# Nanobody designs against a DUF4399 domain-containing protein from Actinomycetes

Target sequence: MVPLPSQPPPSLVVDAPLPDQLAMGLVVLRYRAENLRIVPVYGPAALDVSPRIGHIHVTVDDAAWHWADGSGEPLIIQSLPPGPHKVWIGLADPTHKILDQKTVNFVVPVHNGHH

Starting nanobody, numbered sequentially along the chain: QVKLQQSGGGLVQPGGSLRLSCAASESDFSLRALGWYRQAPGNQRELVATINFIDITKYADSVKGRFTISRDNAKNTVYLQMNNLEPGDTAVYYCNLIIADSPTVRYNYWGQGTQVTVSS

A model of the two together, with the target as the first chain:
Amino acid sequence: MVPLPSQPPPSLVVDAPLPDQLAMGLVVLRYRAENLRIVPVYGPAALDVSPRIGHIHVTVDDAAWHWADGSGEPLIIQSLPPGPHKVWIGLADPTHKILDQKTVNFVVPVHNGHH
Amino acid sequence: QVKLQQSGGGLVQPGGSLRLSCAASESDFSLRALGWYRQAPGNQRELVATINFIDITKYADSVKGRFTISRDNAKNTVYLQMNNLEPGDTAVYYCNLIIADSPTVRYNYWGQGTQVTVSS
Repeated sequence: MVPLPSQPPPSLVVDAPLPDQLAMGLVVLRYRAENLRIVPVYGPAALDVSPRIGHIHVTVDDAAWHWADGSGEPLIIQSLPPGPHKVWIGLADPTHKILDQKTVNFVVPVHNGHH
Repeated sequence: QVKLQQSGGGLVQPGGSLRLSCAASESDFSLRALGWYRQAPGNQRELVATINFIDITKYADSVKGRFTISRDNAKNTVYLQMNNLEPGDTAVYYCNLIIADSPTVRYNYWGQGTQVTVSS
């Protein structure tokens, strides 16, 4: 077991949206955390778990609201209108302190059957 | 389930100040998005200010530089400090709390409303 103070800092990696899904208007973002395990366990006692655990917070288009996700599964965001969008993802410890963050910018295409 | 109790407001002369308060019955208040909206007679409810869980704020253009949203997580309370009030600020003000579980599942909670009247 690696002591918490000697572990490398946690970091977040977020891939660009999957292109085939984006073409259909579905935003699918794969991500991973380095030096932190994504699990849905919260509270100050969870800070002592080794190796580090945490989760992500997600905001779309600078909305005031956000949600937390501890599943480790790809992010799925549907029903965004056509045009430019961004998704902010914050990597957090079990007390919701942000440890790293990334913003992904993309364009949702106009989806219609006409040419 | 979530209750929002507003206080403050009232009648003030142009150039005056008021502070609105909104206390929430919510155990995870620090994680919530909070906001103030207003509705003048004959108009739709409009956004005034928001503050997110990491204290990033946004303001309507009409109130920038005059109004300040803030939160006190220890008291489960959101505030709107309103300075240099104008007759156009006359409205019923509503606090708002948003709980989001996913990109599509959001719950909006509203306070009862507080009248602000700015008259010469």

All structures and binding outcomes here were computed, and none was measured.

## 1. S102->Q

As a result of S102->Q in CDR3, much predicted affinity was lost. Serine had grazed target W65 and W67, and glutamine grazed only W67. Such light contacts did not explain so large a drop.

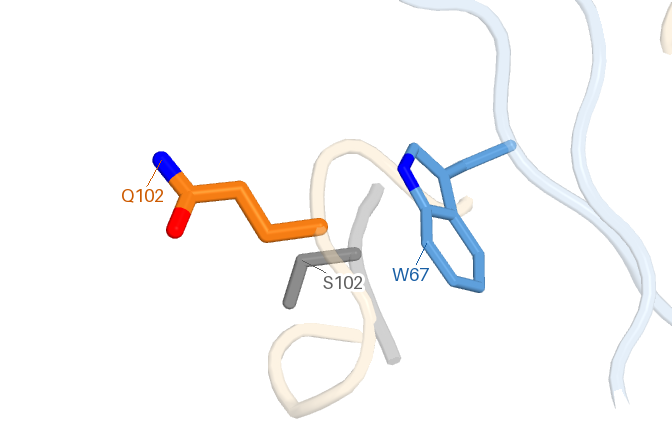
S102->Q beside target W67, with the old side chain gray, the new one orange and the target blue. Here and below, any dashes link polar atoms that lie close in one sampled model; the description keeps to bonds found in a majority of the models.

## 2. S102->V

S102->V was expected to make binding much weaker, and the model could not place the binder reliably. Since polar glutamine and branched, nonpolar valine both fared badly, serine's small size may have mattered here.

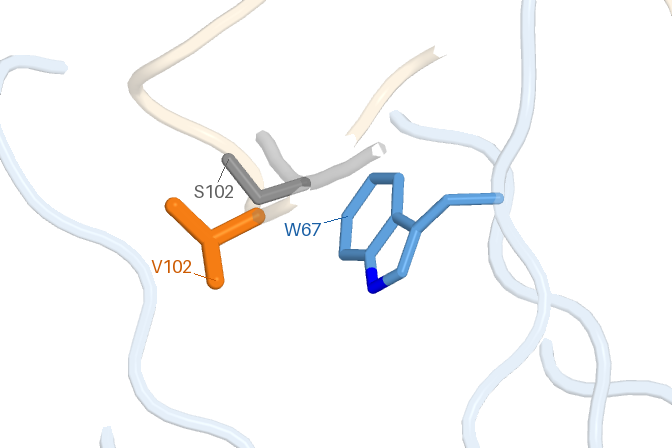
S102->V beside target W67.

## 3. F53->I

Against the working design, still the starting sequence, the CDR2 variant F53->I lost heavily on predicted affinity. Phenylalanine had rested against target H57, H66, W88 and I98, whereas isoleucine gave no dependable complex. This largely aromatic patch probably needed a broad, flat ring as well as hydrophobicity.

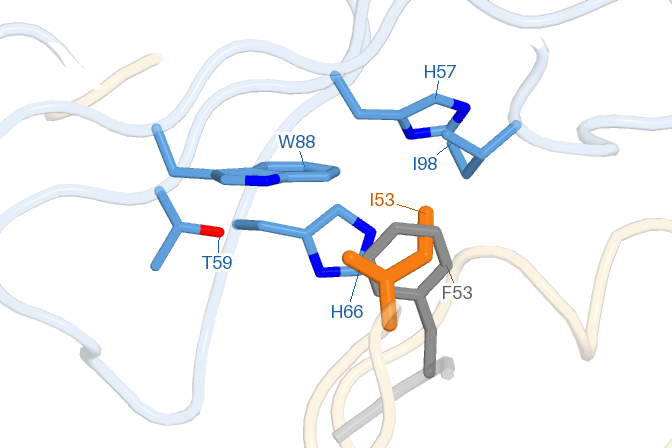
F53->I among target H57, H66, W88 and I98.

## 4. L31->Q

Carrying L31->Q in CDR1, the binder was predicted to attach about as firmly as before. Glutamine lay against target H96 just as leucine had, suggesting that this contact did not require a nonpolar side chain. The working design kept leucine.

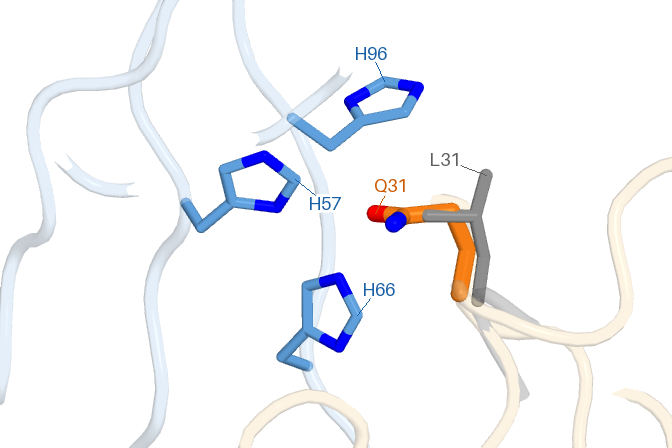
L31->Q near target H57, H66 and H96.

## 5. K58->R + R106->P

With K58->R + R106->P, predicted affinity fell sharply, and no reliable binding mode emerged. In CDR2, K58 had touched target D62 and hydrogen-bonded to its backbone, while R106 in CDR3 had leaned on target W65. Arginine preserves lysine's charge, but proline removes a long side chain and constrains the backbone. Either mutation could have been responsible.

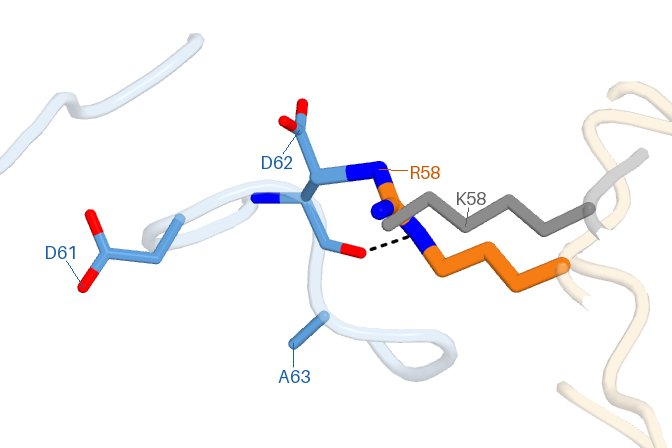
K58->R near target D61, D62 and A63.

## 6. A33->L

The model gave reason to expect far weaker binding from A33->L in CDR1. Alanine's methyl group had nestled against target A64 and W65, and with leucine the binder's position became uncertain. There was probably too little room beside this target loop for a larger side chain.

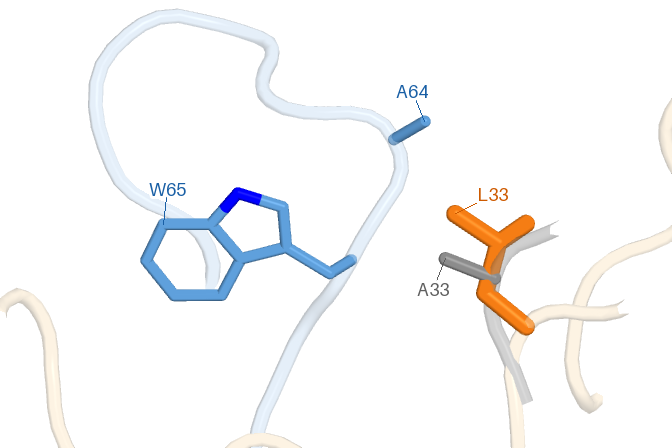
A33->L beside target A64 and W65.

## 7. A100->T + P103->W

The CDR3 variant A100->T + P103->W fell far behind the working design in predicted affinity. A100 had contacted target W65, and P103 had met target W67 and I77, but the variant had no trustworthy pose. Both mutations added bulk, so crowding was plausible, though neither was tested alone.

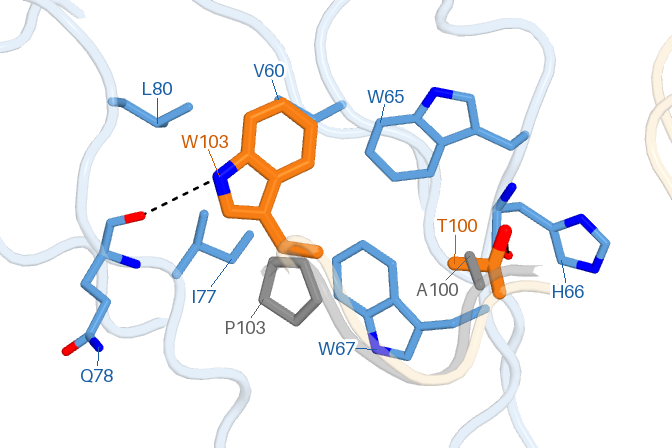
A100->T + P103->W near target W65, W67, I77 and L80.

## 8. I54->P

With I54->P in CDR2, the binder was predicted to hold the target less firmly. Isoleucine had only brushed target W88 and I98, while proline sat more closely against that I98. Binder N52 gained contact with target W65 and hydrogen bonds to the backbone of A63 and W65, but binder A33 lost target A64. Proline may have reshaped CDR2 at a cost that the new bonds did not repay.

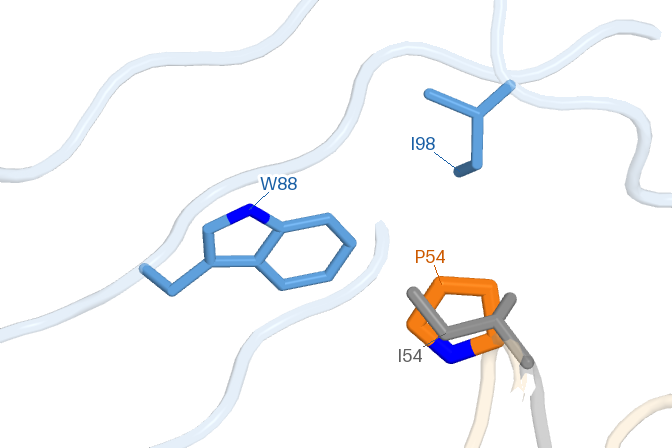
I54->P beside target W88 and I98.

## 9. P103->F

P103->F brought a gain in predicted affinity. Proline had reached only target W67 and I77, both on strands, whereas phenylalanine also reached V60, W65 and L80. Covering more of this hydrophobic patch apparently outweighed the loss of binder A100's contact with W65. This variant became the working design.

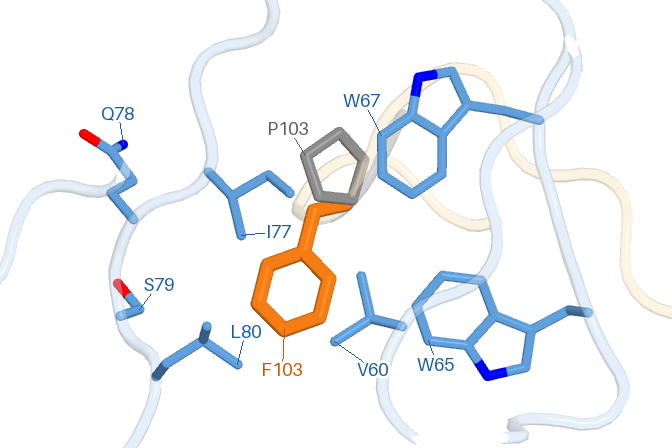
P103->F among target V60, W65, W67, I77 and L80.

## 10. L31->F

L31->F was expected to weaken binding. Phenylalanine kept leucine's contact with target H96, reached H57 and H66 as well, and came with a backbone hydrogen bond to H66. The added contacts did not account for the decline, and leucine stayed.

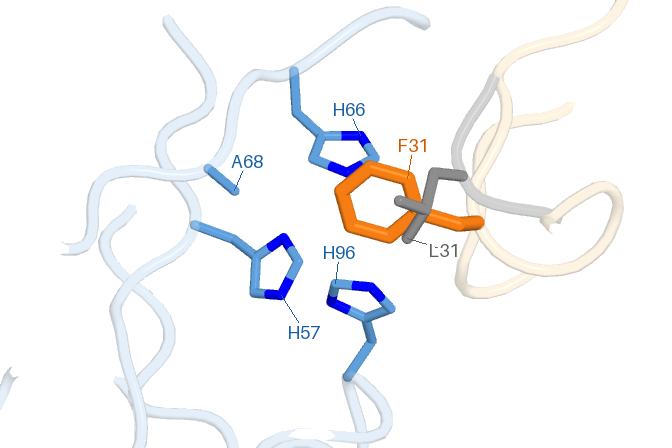
L31->F near target H57, H66 and H96.

## 11. D101->R + T104->H

Against the working design, the CDR3 variant D101->R + T104->H won on predicted affinity. Position 101 went from negative to positive but still only skimmed target W67. T104 had made no lasting contact, whereas histidine lay against target Q78 and hydrogen-bonded to its backbone. That was a plausible source of the gain, although the charge reversal could also have contributed. Both mutations were carried forward.

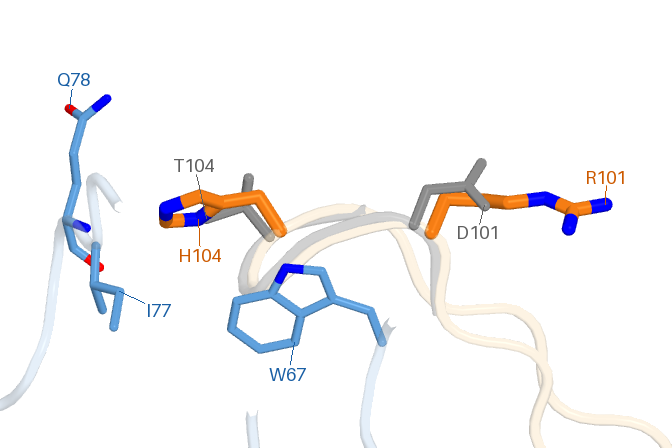
D101->R + T104->H near target W67, I77 and Q78.

## 12. T50->I + H104->Y

Carrying T50->I + H104->Y, the binder was modelled as attaching less firmly. Isoleucine at CDR2 position 50 touched target A64 as threonine had, and tyrosine preserved both the contact with target Q78 and the bond to its backbone. The contacts neither explained the loss nor singled out a mutation.

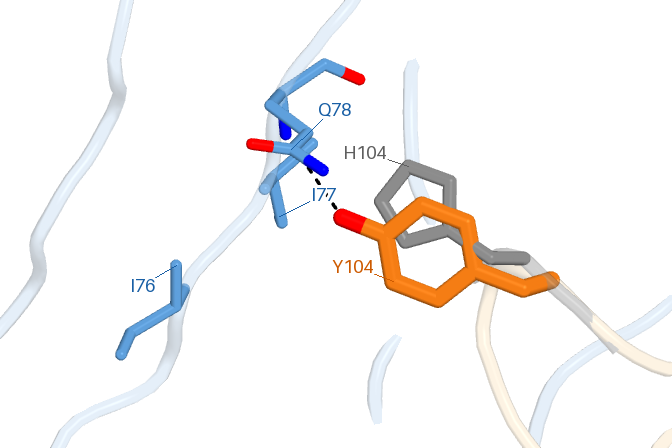
H104->Y beside target I76, I77 and Q78.

## 13. L31->Y

As a result of L31->Y, predicted affinity dropped. Tyrosine, like leucine, rested on target H96. With both aromatic replacements doing worse and glutamine tolerated, the position seemed to prefer a medium-sized, flexible side chain.

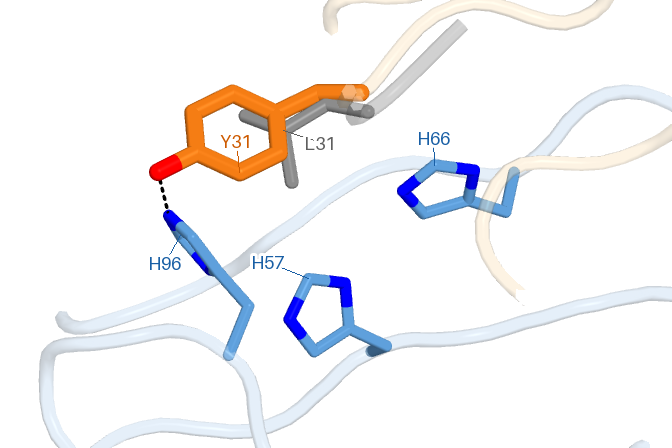
L31->Y near target H57, H66 and H96.

## 14. F103->Y

F103->Y was expected to leave binding about the same. Tyrosine covered the same target residues as phenylalanine: V60, W65, W67, I77 and L80. The shared ring probably did the work, with the hydroxyl accommodated to no clear benefit. The working design retained phenylalanine.

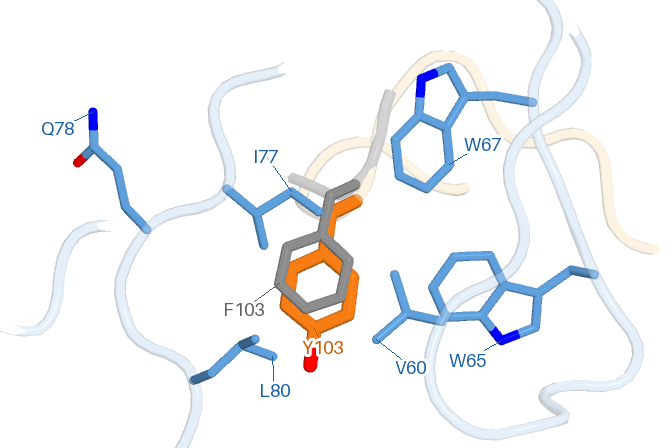
F103->Y among target V60, W65, W67, I77 and L80.

## 15. I54->P + F103->P

The I54->P + F103->P variant trailed the working design by a wide margin in predicted affinity. Restoring P103 gave up target V60, W65 and L80, and P54 lost isoleucine's faint touch on target I98. Binder N52 gained contact with target W65 and hydrogen bonds to H66 and the A64 backbone, but binder A33 lost A64 and F53 lost W88. Each proline had been the poorer choice in an earlier design, so both probably contributed.

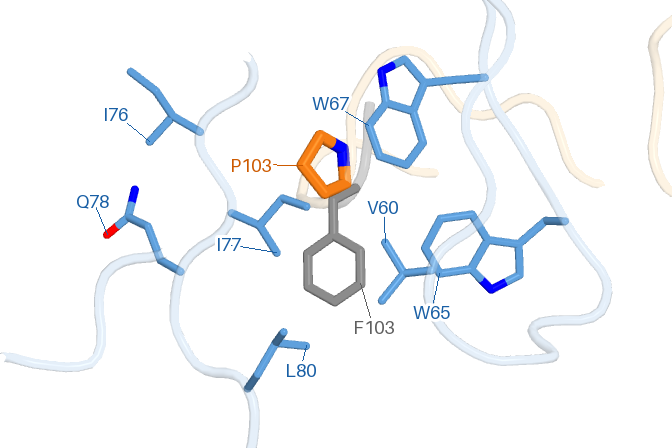
F103->P near target V60, W65, W67, I77 and L80.

## 16. R106->N

With R106->N, the binder was predicted to attach much less firmly. Arginine had lain against target W65, which the shorter asparagine scarcely reached. A long, positively charged side chain suits the face of a tryptophan ring, and losing that pairing likely caused the drop. This also fitted the result for the pair containing R106->P.

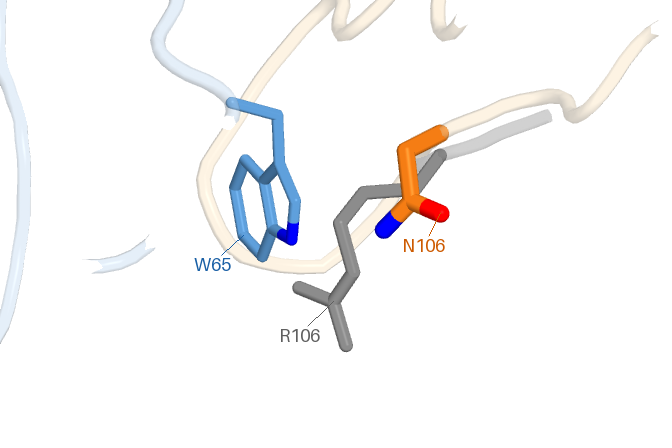
R106->N beside target W65.

## 17. F53->W

F53->W raised predicted affinity. Tryptophan met the same target residues as phenylalanine, namely H57, H66, W88 and I98. Its larger ring system probably covered them more fully, consistent with isoleucine's poor showing. W53 joined the working design.

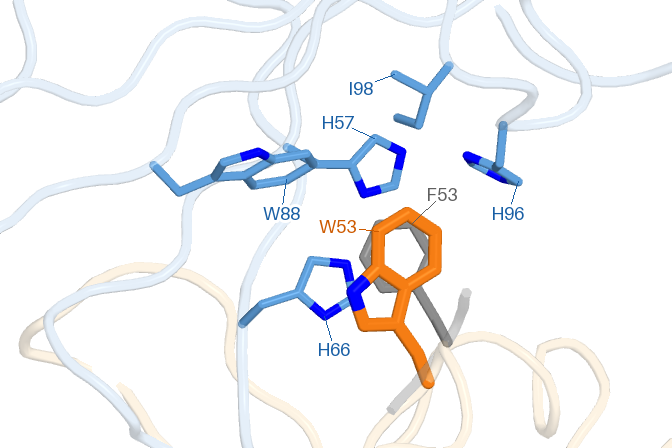
F53->W among target H57, H66, W88 and I98.

## 18. F103->L

The model pointed to weaker binding with F103->L. Leucine kept target V60, W65, W67 and L80 but no longer reached I77. Binder A100 regained contact with W65, while binder K58 no longer lay against target D62. Leucine apparently spanned the patch less well than phenylalanine or tyrosine.

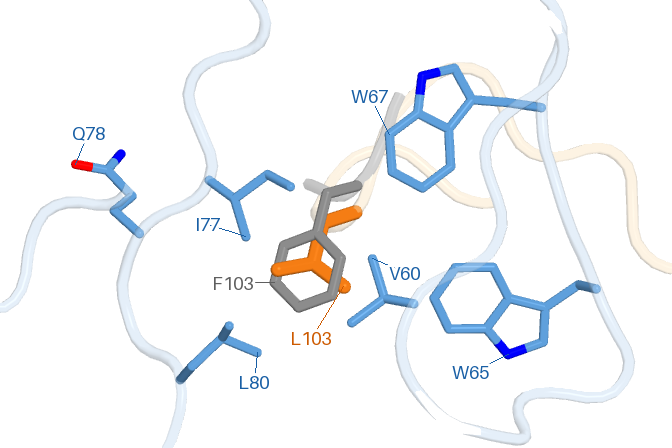
F103->L among target V60, W65, W67, I77 and L80.

## 19. W53->Q

Against the working design, the W53->Q variant lost badly on predicted affinity. Glutamine touched target H66 and hydrogen-bonded to it, including its backbone, but gave up H57, W88 and I98. Binder A33 and N52 both left target A64, while binder A100 met W65 and W67. Hydrogen bonds seemed a poor substitute for a broad aromatic surface.

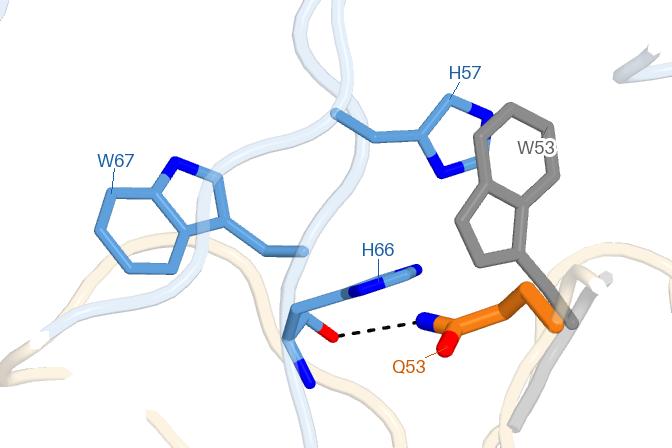
W53->Q near target H57, H66 and W67, with the old binder overlaid on the new pose.

## The final design and what the target favors

The best design overall came from design 17 and carried F53->W + D101->R + P103->F + T104->H. It was predicted to bind far better than the starting nanobody, and its interface was modelled with confidence.

Final sequence: QVKLQQSGGGLVQPGGSLRLSCAASESDFSLRALGWYRQAPGNQRELVATINWIDITKYADSVKGRFTISRDNAKNTVYLQMNNLEPGDTAVYYCNLIIARSFHVRYNYWGQGTQVTVSS

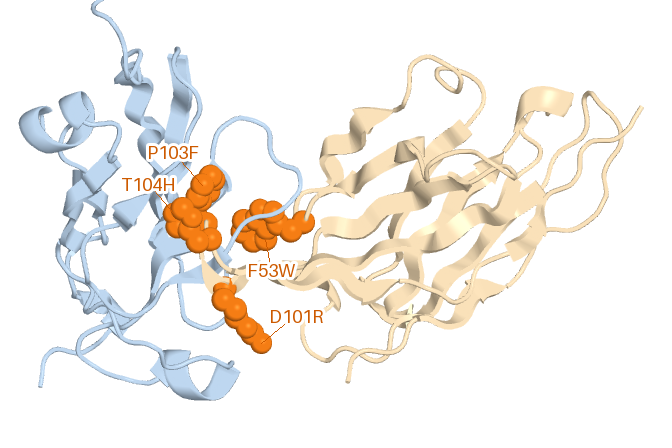
The whole final complex, with the target pale blue, the binder pale orange and the side chains that differ from the start as orange spheres.

The predictions favored aromatic side chains on two target patches. Against target H57, H66, W88 and I98, binder position 53 did best with tryptophan, followed by phenylalanine. Against target V60, W65, W67, I77 and L80, position 103 did about equally well with phenylalanine or tyrosine, and worse with leucine or proline.

Around target W65, which binder I98 also touched, the predictions favored a small A33, a small S102 and a long, cationic R106. Leucine or glutamine suited position 31, beside target H96. Binder K58 and H104 hydrogen-bonded to the target backbone at D62 and Q78, respectively, although neither was varied alone and H104 helped only in a pair with R101.

The predictions argued against non-aromatic residues at binder position 53, extra bulk at 33 or 102, aromatic rings at 31, proline at 54 and a short side chain at 106. Additional hydrogen bonds did not by themselves improve predicted binding, whereas covering both patches with rings of suitable size did.